Mutations in an antibody Fv modelled against a Paenibacillus GyrI-like protein

The target is a GyrI-like domain-containing protein from an unclassified Paenibacillus, and the sequence used may represent a single domain. The site considered here spans helices, strands and loops, with a mix of aromatic, aliphatic and charged side chains. Every structure and binding outcome below is a computational prediction, and none is a measurement.

Target sequence: MTDSIQPAADPFRRVLRPEIHIVGIEFQAPFTAVYMAKVMIPRLWSELERRRHEIVRQKQAGNSTGVTLSRSKIYRYVAGVEVSHLHEIPQGMVGLTLPACEYAVYTHQGGSDRAETDQTFLWLAEKLRQRGLEPNMTAYSLESRHSGDAQSMDIYIPLLDNAAEGVSP

Starting Fv: VH: EVQLVESGGGLVQPGGSLRLSCAASGYTDDDDVYNWVRQAPGKGLEWVGWIADIMDFTTYAADFKRRFTFSLDTSKSTAYLQMNSLRAEDTAVYYCAKDEHDDMFFGTYIAVWGQGTLVTVSS VL: DIQLTQSPSSLSASVGDRVTITCSASQDIRFYLNWYQQKPGKAPKVLIYFARRKESGVPSRFSGSGSGTDFTLTISSLQPEDFATYYCQQSVSPPYTFGQGTKVEIK

The two are predicted to dock like this:
């Protein structure tokens, strides 16, 4: 091993994800009403768990995926599951198709408390900027919890697509 | 640059009504949120409530929700504050104001303020 | 409702002084604390949002710090244009309460 001062390892990993399909229950509000998320998100998850059996073609049974967009003045959260393709959406649910994209991923150790999860998103965003990486402000963030693992959740922040830099108009 | 101009203030007797207007100019969009904040003479700032352009969401501080009503005319980029059953303690400068947010912080702050309109409630 | 208490209520200071204003919340508001400046006869304007983020165009002498329940606005070297009243405000849940204000006067 060549000995030199090595940069600290990144606390996150970079993952390229293909197109993602999500079916779930949506909350939308003006961004100034984001305080409602503390109350509404747990209700969305309770409702999703009660109705999870209605969602066909789940990619991994029991997994849960939260989807957040907060770029515009509209806050949107979807409590859902990843599906292999969109098919017959249950009444009162929505389907989303998220484009293929590279994400910064960090495993959040803790419960599903909204405040703690938000702190991890903020912390991860700061770490990305310290590394010169910019979040893709036009894409959705994800939080993914595996069935049977109530103690951890993967946080995904979408990154700008560097491949587009090689294409000139 | 967004600018906000309040109007409609004036002198009114207790028990009376008044409608304030907040005209927005410059860049605006469908997602805008209008706050109302008041300041009694020589006193601090007090949040009255807000109305969102989309979905017609409203939220009022508890003291106001029975007497005050917000509305919007999106074709004129104008927010309204209808005040009824006015009391002497409602005497204040009334500001309208718009929020901003940071995408990664999930919160808001009031970025743009109008210059305010004075409402005086006295016999 | 979340109560915000500012300290001091007023202060006298000279140009060049370091000025510190505190804001204490009645419950945990994480970073959702904003600071506004108001000059006599004028509308407030935002200086600091989310505890420590400076609004565009705000001079570098202004800074914010704190989290949870205790927050501080600091002016590192007071200038003549900084004589004003300063308000903190929480934006975690309605009603979006303000502190009572801190008036900064020239000595």
């Amino acid at each position: 091993m060549t000995d030199s001062i090595q940069p600290a390892a990144d606390p996150f990993r970079r993952v390229l994800r293909p197109e993602i399909h999500i079916v779930g229950i949506e909350f939308q509000a003006p961004f100034t009403a984001v305080y409602m998320a503390k109350v509404m998100i747990p209700r969305l998850w309770s409702e999703l768990e009660r109705r999870r059996h209605e969602i066909v073609r789940q990619k991994q049974a029991g997994n849960s995926t939260g989807v957040t967009l907060s770029r515009s003045k509209i806050y949107r959260y979807v409590a859902g599951v990843e599906v292999s393709h969109l098919h017959e959406i249950p009444q009162g649910m929505v389907g989303l198709t998220l484009p293929a994209c590279e994400y910064a991923v960090y495993t959040h150790q803790g419960g599903s408390d909204r405040a703690e999860t938000d702190q991890t998103f903020l912390w991860l965003a700061e770490k990305l900027r310290q590394r010169g990486l910019e979040p893709n402000m036009t894409a959705y963030s994800l939080e993914s919890r595996h069935s049977g693992d109530a103690q951890s959740m993967d946080i995904y922040i979408p990154l700008l697509d560097n491949a587009a830099e090689g294409v000139s108009p | 640059e967004v600018q906000l101009v309040e109007s409609g203030g004036g002198l009114v007797q207790p028990g009376g009504s008044l409608r304030l207007s907040c005209a927005a100019s410059g860049y605006t969009d469908d997602d805008d949120v209008y706050n109302w904040v008041r300041q009694a003479p020589g006193k601090g700032l007090e949040w009255v409530g807000w109305i969102a352009d989309i979905m017609d969401f409203t939220t009022y501080a508890a003291d106001f929700k029975r007497r005050f009503t917000f509305s919007l005319d999106t074709s004129k980029s104008t927010a309204y504050l209808q005040m009824n059953s006015l009391r002497a303690e409602d005497t204040a400068v009334y500001y309208c104001a718009k929020d901003e947010h940071d995408d990664m912080f999930f919160g808001t702050y009031i970025a743009v303020w109008g210059q305010g309109t004075l409402v005086t409630v006295s016999s | 409702d979340i109560q915000l208490t500012q300290s001091p209520s007023s202060l006298s200071a000279s140009v060049g002084d370091r000025v510190t204003i505190t804001c204490s919340a009645s419950q945990d508001i994480r970073f959702y604390l904003n600071w506004y400046q108001q000059k006599p006869g004028k509308a407030p304007k935002v200086l600091i949002y989310f505890a420590r983020r400076k609004e565009s165009g705000v001079p570098s002498r202004f800074s914010g710090s704190g989290s949870g329940t205790d927050f501080t606005l600091t002016i590192s070297s007071l200038q003549p244009e900084d004589f004003a009243t300063y308000y903190c405000q929480q934006s975690v849940s309605p009603p979006y309460t303000f502190g009572q204000g801190t008036k900064v006067e020239i000595k």

Numbering is sequential along each chain, and binder residues are marked VH or VL. Each candidate is made from the baseline, the best design up to that point, and compared with it. The starting Fv cannot be placed on the target with confidence.

The complex formed with the binder bearing VH D31F is likely looser than with the baseline. The mutation replaces an acid in CDR-H1 with an aromatic ring, but neither version has a reliable pose, so contacts cannot explain the difference. The starting design is kept.

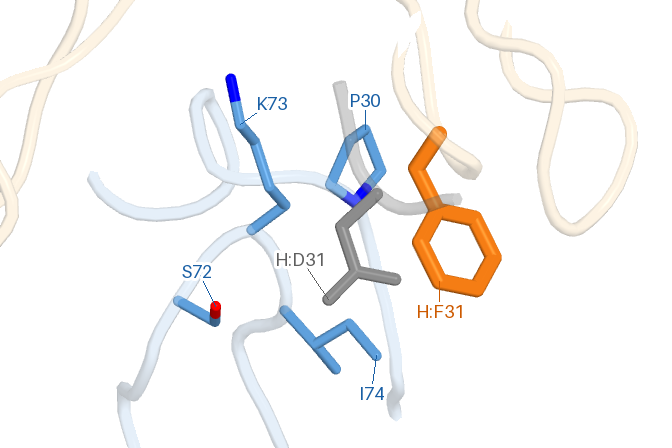
VH D31F near target P30, S72, K73 and I74, with the old side chain in gray, the new one in orange and target residues in blue. Each close-up shows one of several predicted models, with close polar atoms joined by dashes; only those that persist from model to model count as bonds in the text.

Due to VH D103K + VL R53W + VL V92D, the predicted interaction is greatly reinforced. A confident pose now emerges. VL W53 in CDR-L2 lies against target L122, W123 and E126, a helical surface suited to a broad ring. VL D92 in CDR-L3 forms a salt bridge with target K38, which valine could not do, while VH K103 in CDR-H3 only grazes target M137. The VL contacts look more substantial, although no mutation is tested alone. All three enter the baseline.

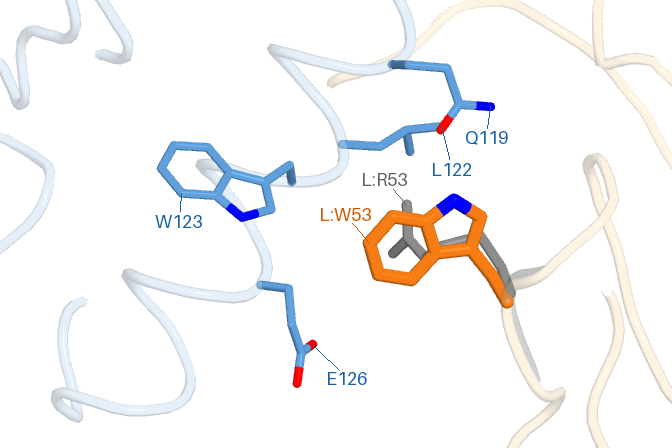
VL R53W near target Q119, L122, W123 and E126, with the old binder superposed on the new pose.

The predicted affinity conferred by VH F57D + VH H101I trails that of the baseline. In CDR-H2, VH F57 packs against target P30, A33 and M36, and aspartate trades this nonpolar contact for a hydrogen bond to target T32. In CDR-H3, isoleucine keeps the histidine's contact with target F31 and reaches K73, but loses the hydrogen bond to the S72 backbone. VH M55 and D99 also lose packing. Either mutation could be responsible, and neither is kept.

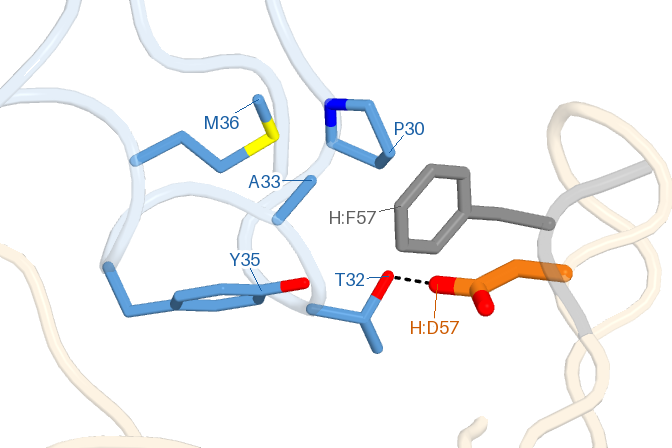
VH F57D near target P30, T32, A33, Y35 and M36.

The binder is altered by VH K103V + VL Y32F. Its modelled grip on the target is thereby loosened considerably. Valine packs against target M137 more fully than lysine does. In CDR-L1, however, removing the hydroxyl of VL Y32 removes a hydrogen bond to target D118, and phenylalanine finds no stable contact. That loss is a plausible cause, though it is not isolated, and the baseline stands.

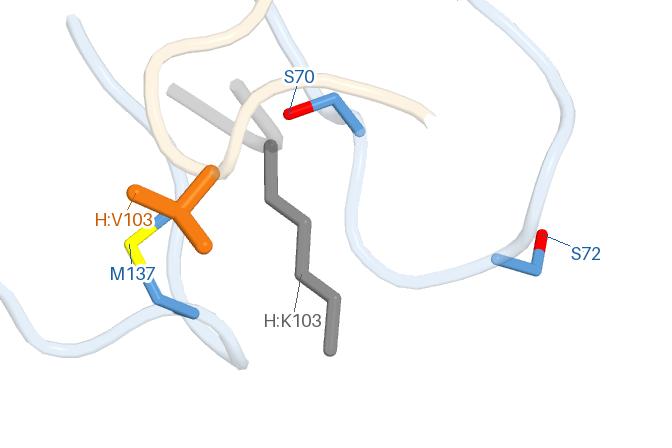
VH K103V near target S70, S72 and M137.

With VH G107Y, the complex is likely tighter than with the baseline. The CDR-H3 glycine only brushes target V34, whereas tyrosine reaches the nonpolar side chain of target L122. The surrounding interface adjusts too: VH F106 gains packing on target R114, VL F50 gains it on target D118, and VH D31 hydrogen-bonds to the target K73 backbone, while VH M55 and D99 lose contacts. The benefit may come from this resettling as well as from the ring itself. The mutation is carried forward.

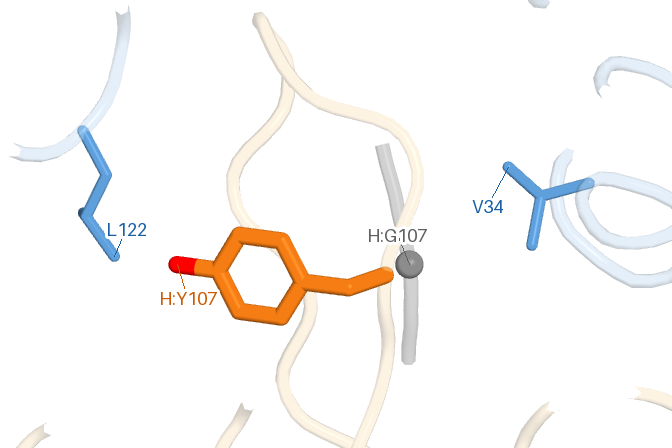
VH G107Y near target V34 and L122.

Due to VH D30Y + VH F106D, the modelled interaction is undermined. VH position 30 in CDR-H1 makes only glancing contact with target K73 in either form. VH F106 in CDR-H3, by contrast, nestles among target V34, A37, I41, Y75, R114 and D118, and its backbone hydrogen-bonds to D118. Aspartate gives up this packing and puts a negative charge near that acid, which probably outweighs a new salt bridge between VH D32 and target K73. Both mutations are dropped.

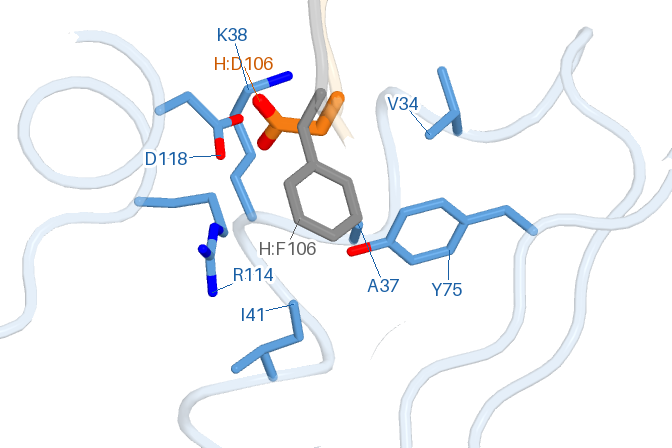
VH F106D near target V34, A37, K38, I41, Y75, R114 and D118.

The predicted affinity conferred by VL F50V falls far below that of the baseline. This CDR-L2 phenylalanine covers target A115, D118 and Q119, with a backbone hydrogen bond to Q119. Valine packs only on target L122, and a regained hydrogen bond from VL Y32 to target D118 does not compensate. The smaller, branched side chain seems unable to cover this stretch of helix, and VL F50 stays.

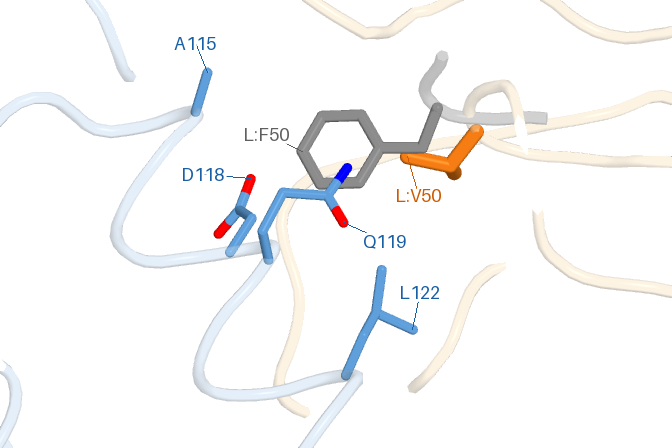
VL F50V near target A115, D118, Q119 and L122.

The binder is altered by VL D92E + VL P94N, both in CDR-L3. Its predicted grip is thereby much loosened. Glutamate preserves the salt bridge, packing and backbone hydrogen bond with target K38, but asparagine largely loses the proline's contact with target Y35. Proline both packs well on aromatic rings and stiffens loops, so its removal is the likelier cause, although the longer acid may contribute. Despite new CDR-H2 contacts, the candidate is set aside.

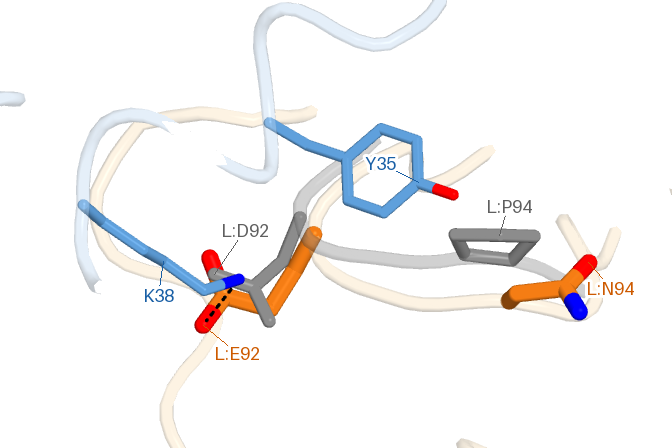
VL D92E + VL P94N near target Y35 and K38.

The complex formed with the binder bearing VL W53M is likely far looser than with the baseline. Methionine still touches target L122 and E126, but loses the tryptophan's packing on target W123 and its hydrogen bond to Q119. A nonpolar side chain alone appears insufficient here, where the indole offers both a flat face and a hydrogen-bond donor. VL W53 is retained.

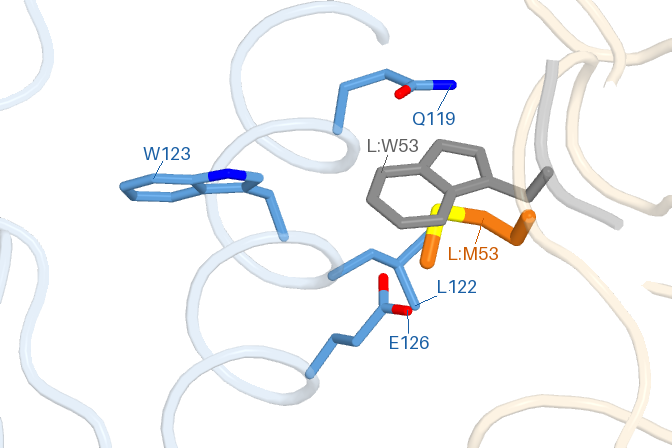
VL W53M near target Q119, L122, W123 and E126.

Due to VL F31Y + VL F50Y + VL P94G, the predicted interaction is severely undermined. In the baseline, VL F31 of CDR-L1 rests on target A115, E116 and Q119, VL F50 lies on the same helix, and VL P94 meets target Y35. The candidate has no trustworthy pose. The added hydroxyls might crowd the helix, or glycine might slacken CDR-L3, but these possibilities cannot be separated. None of the mutations is adopted.

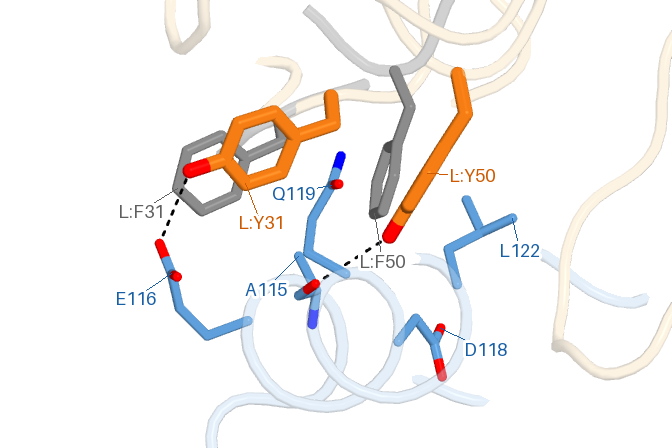
VL F50Y + VL F31Y near target A115, E116, D118, Q119 and L122.

The predicted affinity conferred by VH V33D + VH H101V exceeds that of the baseline. In CDR-H1, VH position 33 exchanges packing on target T32 for a salt bridge with target K73, while VH position 101 shifts its packing from target F31 to K73. A lysine can accommodate both, with an acid at its tip and a nonpolar group along its stem. VH M55 and T108 also gain packing, on target A29 and V34 respectively. The mutations join the baseline as a pair, with their separate contributions unknown.

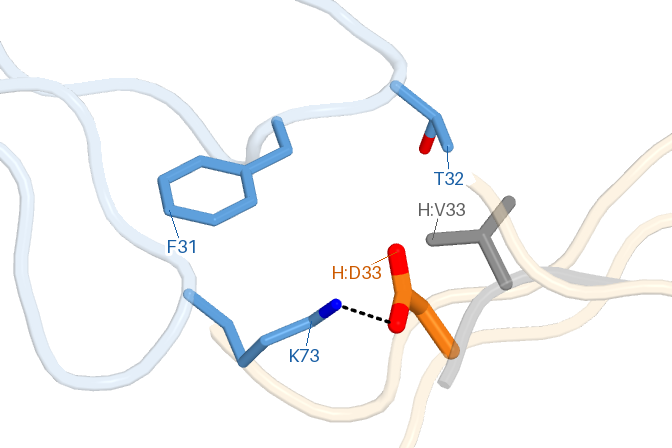
VH V33D near target F31, T32 and K73.

The binder is altered by VH F105I. Its modelled grip on the target is thereby tightened. The CDR-H3 phenylalanine packs on target D118 and F121, with a backbone hydrogen bond to Y75. Isoleucine lacks that bond and packs on target D118 and L122, while VH Y107 leaves L122. VH F57, VH V101 and VL Y32 gain packing on target T32, F31 and K38 respectively. The smaller side chain may let the loop seat better, though the mixed gains and losses give no clear explanation. The mutation is carried forward.

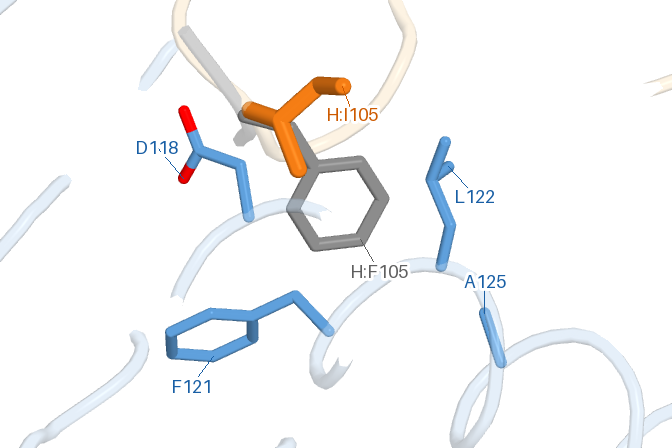
VH F105I near target D118, F121, L122 and A125.

With VH F57Y + VH F106M + VL P94W, the complex is likely looser than with the baseline. Tyrosine keeps target A33 and exchanges T32 for M36, and tryptophan contacts target A33 in place of Y35. Methionine lies against target F31, S70 and Y75, abandoning most of the phenylalanine's pocket and the backbone hydrogen bond to D118. VH Y107 also loses a backbone hydrogen bond to target Y75. The vacated pocket is a reasonable suspect among these changes, and the baseline is unchanged.

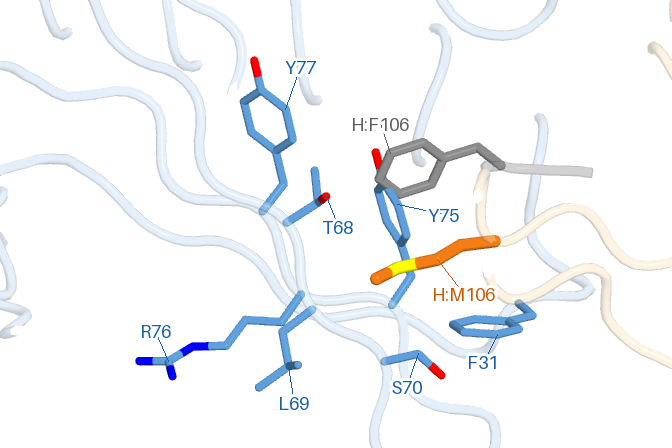
VH F106M near target F31, T68, S70, Y75 and Y77.

Due to VH D30Q + VH D33H + VL W53L, the predicted interaction is strongly undermined. Glutamine merely skims target K73, where the aspartate has no lasting contact. In this baseline VH D33 packs on target F31 without its earlier salt bridge, and histidine keeps that contact and adds T32. Leucine retains only target L122, losing W123, E126 and the hydrogen bond to Q119, much as methionine loses part of this patch. VL R30 also moves close to the like charge of target K38. The candidate is not kept.

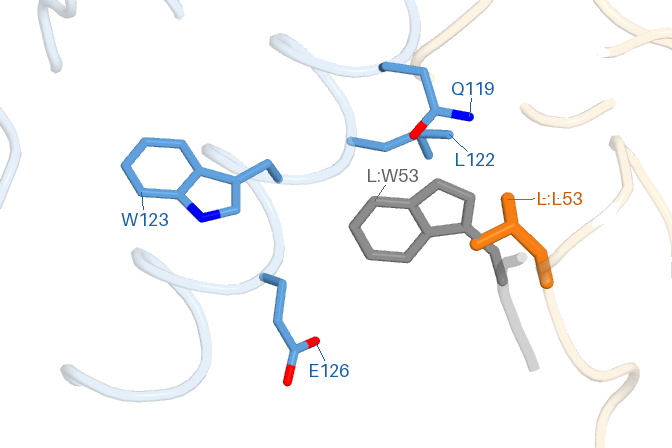
VL W53L near target Q119, L122, W123 and E126.

The best design overall carries VH V33D + VH H101V + VH D103K + VH F105I + VH G107Y + VL R53W + VL V92D. It has a confidently modelled interface and is predicted to bind far better than the starting Fv.

Final Fv: VH: EVQLVESGGGLVQPGGSLRLSCAASGYTDDDDDYNWVRQAPGKGLEWVGWIADIMDFTTYAADFKRRFTFSLDTSKSTAYLQMNSLRAEDTAVYYCAKDEVDKMIFYTYIAVWGQGTLVTVSS VL: DIQLTQSPSSLSASVGDRVTITCSASQDIRFYLNWYQQKPGKAPKVLIYFARWKESGVPSRFSGSGSGTDFTLTISSLQPEDFATYYCQQSDSPPYTFGQGTKVEIK

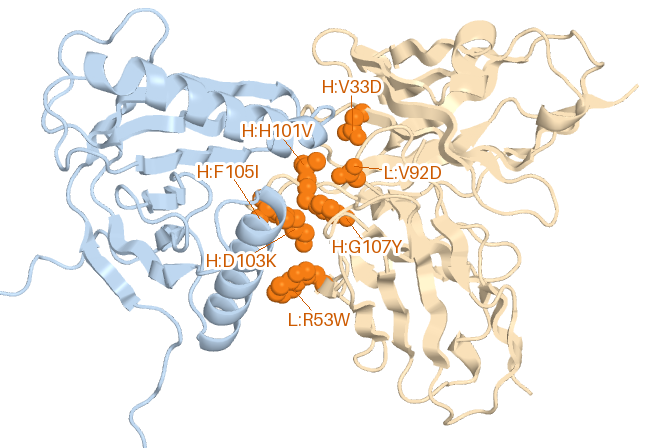
The whole final complex, with the target in pale blue, the binder in pale orange and side chains that differ from the start as orange spheres.

The predictions favor aromatic coverage of the target helix from A115 to E126. VL W53 and VL F50 have the clearest support, since a single aliphatic replacement at either is predicted to cost heavily, and VL F31 lies alongside them. In CDR-H3, they favor phenylalanine at VH 106 in the pocket around target V34, I41, Y75 and Y77, isoleucine over phenylalanine at VH 105, and tyrosine over glycine at VH 107. VH M104 adds nonpolar contact with target F121, P135, M137 and I157.

With less direct support, the predictions favor an acid at VL 92 for target K38, proline at VL 94 for target Y35, tyrosine at VL 32, and phenylalanine at VH 57 beside target T32 and A33. They also favor the pairing of VH D33 and VH V101, which both end up against target F31. The changes to avoid are shrinking the CDR-L2 aromatics and, more tentatively, vacating the VH F106 pocket, replacing VL P94, or placing an acid next to target D118.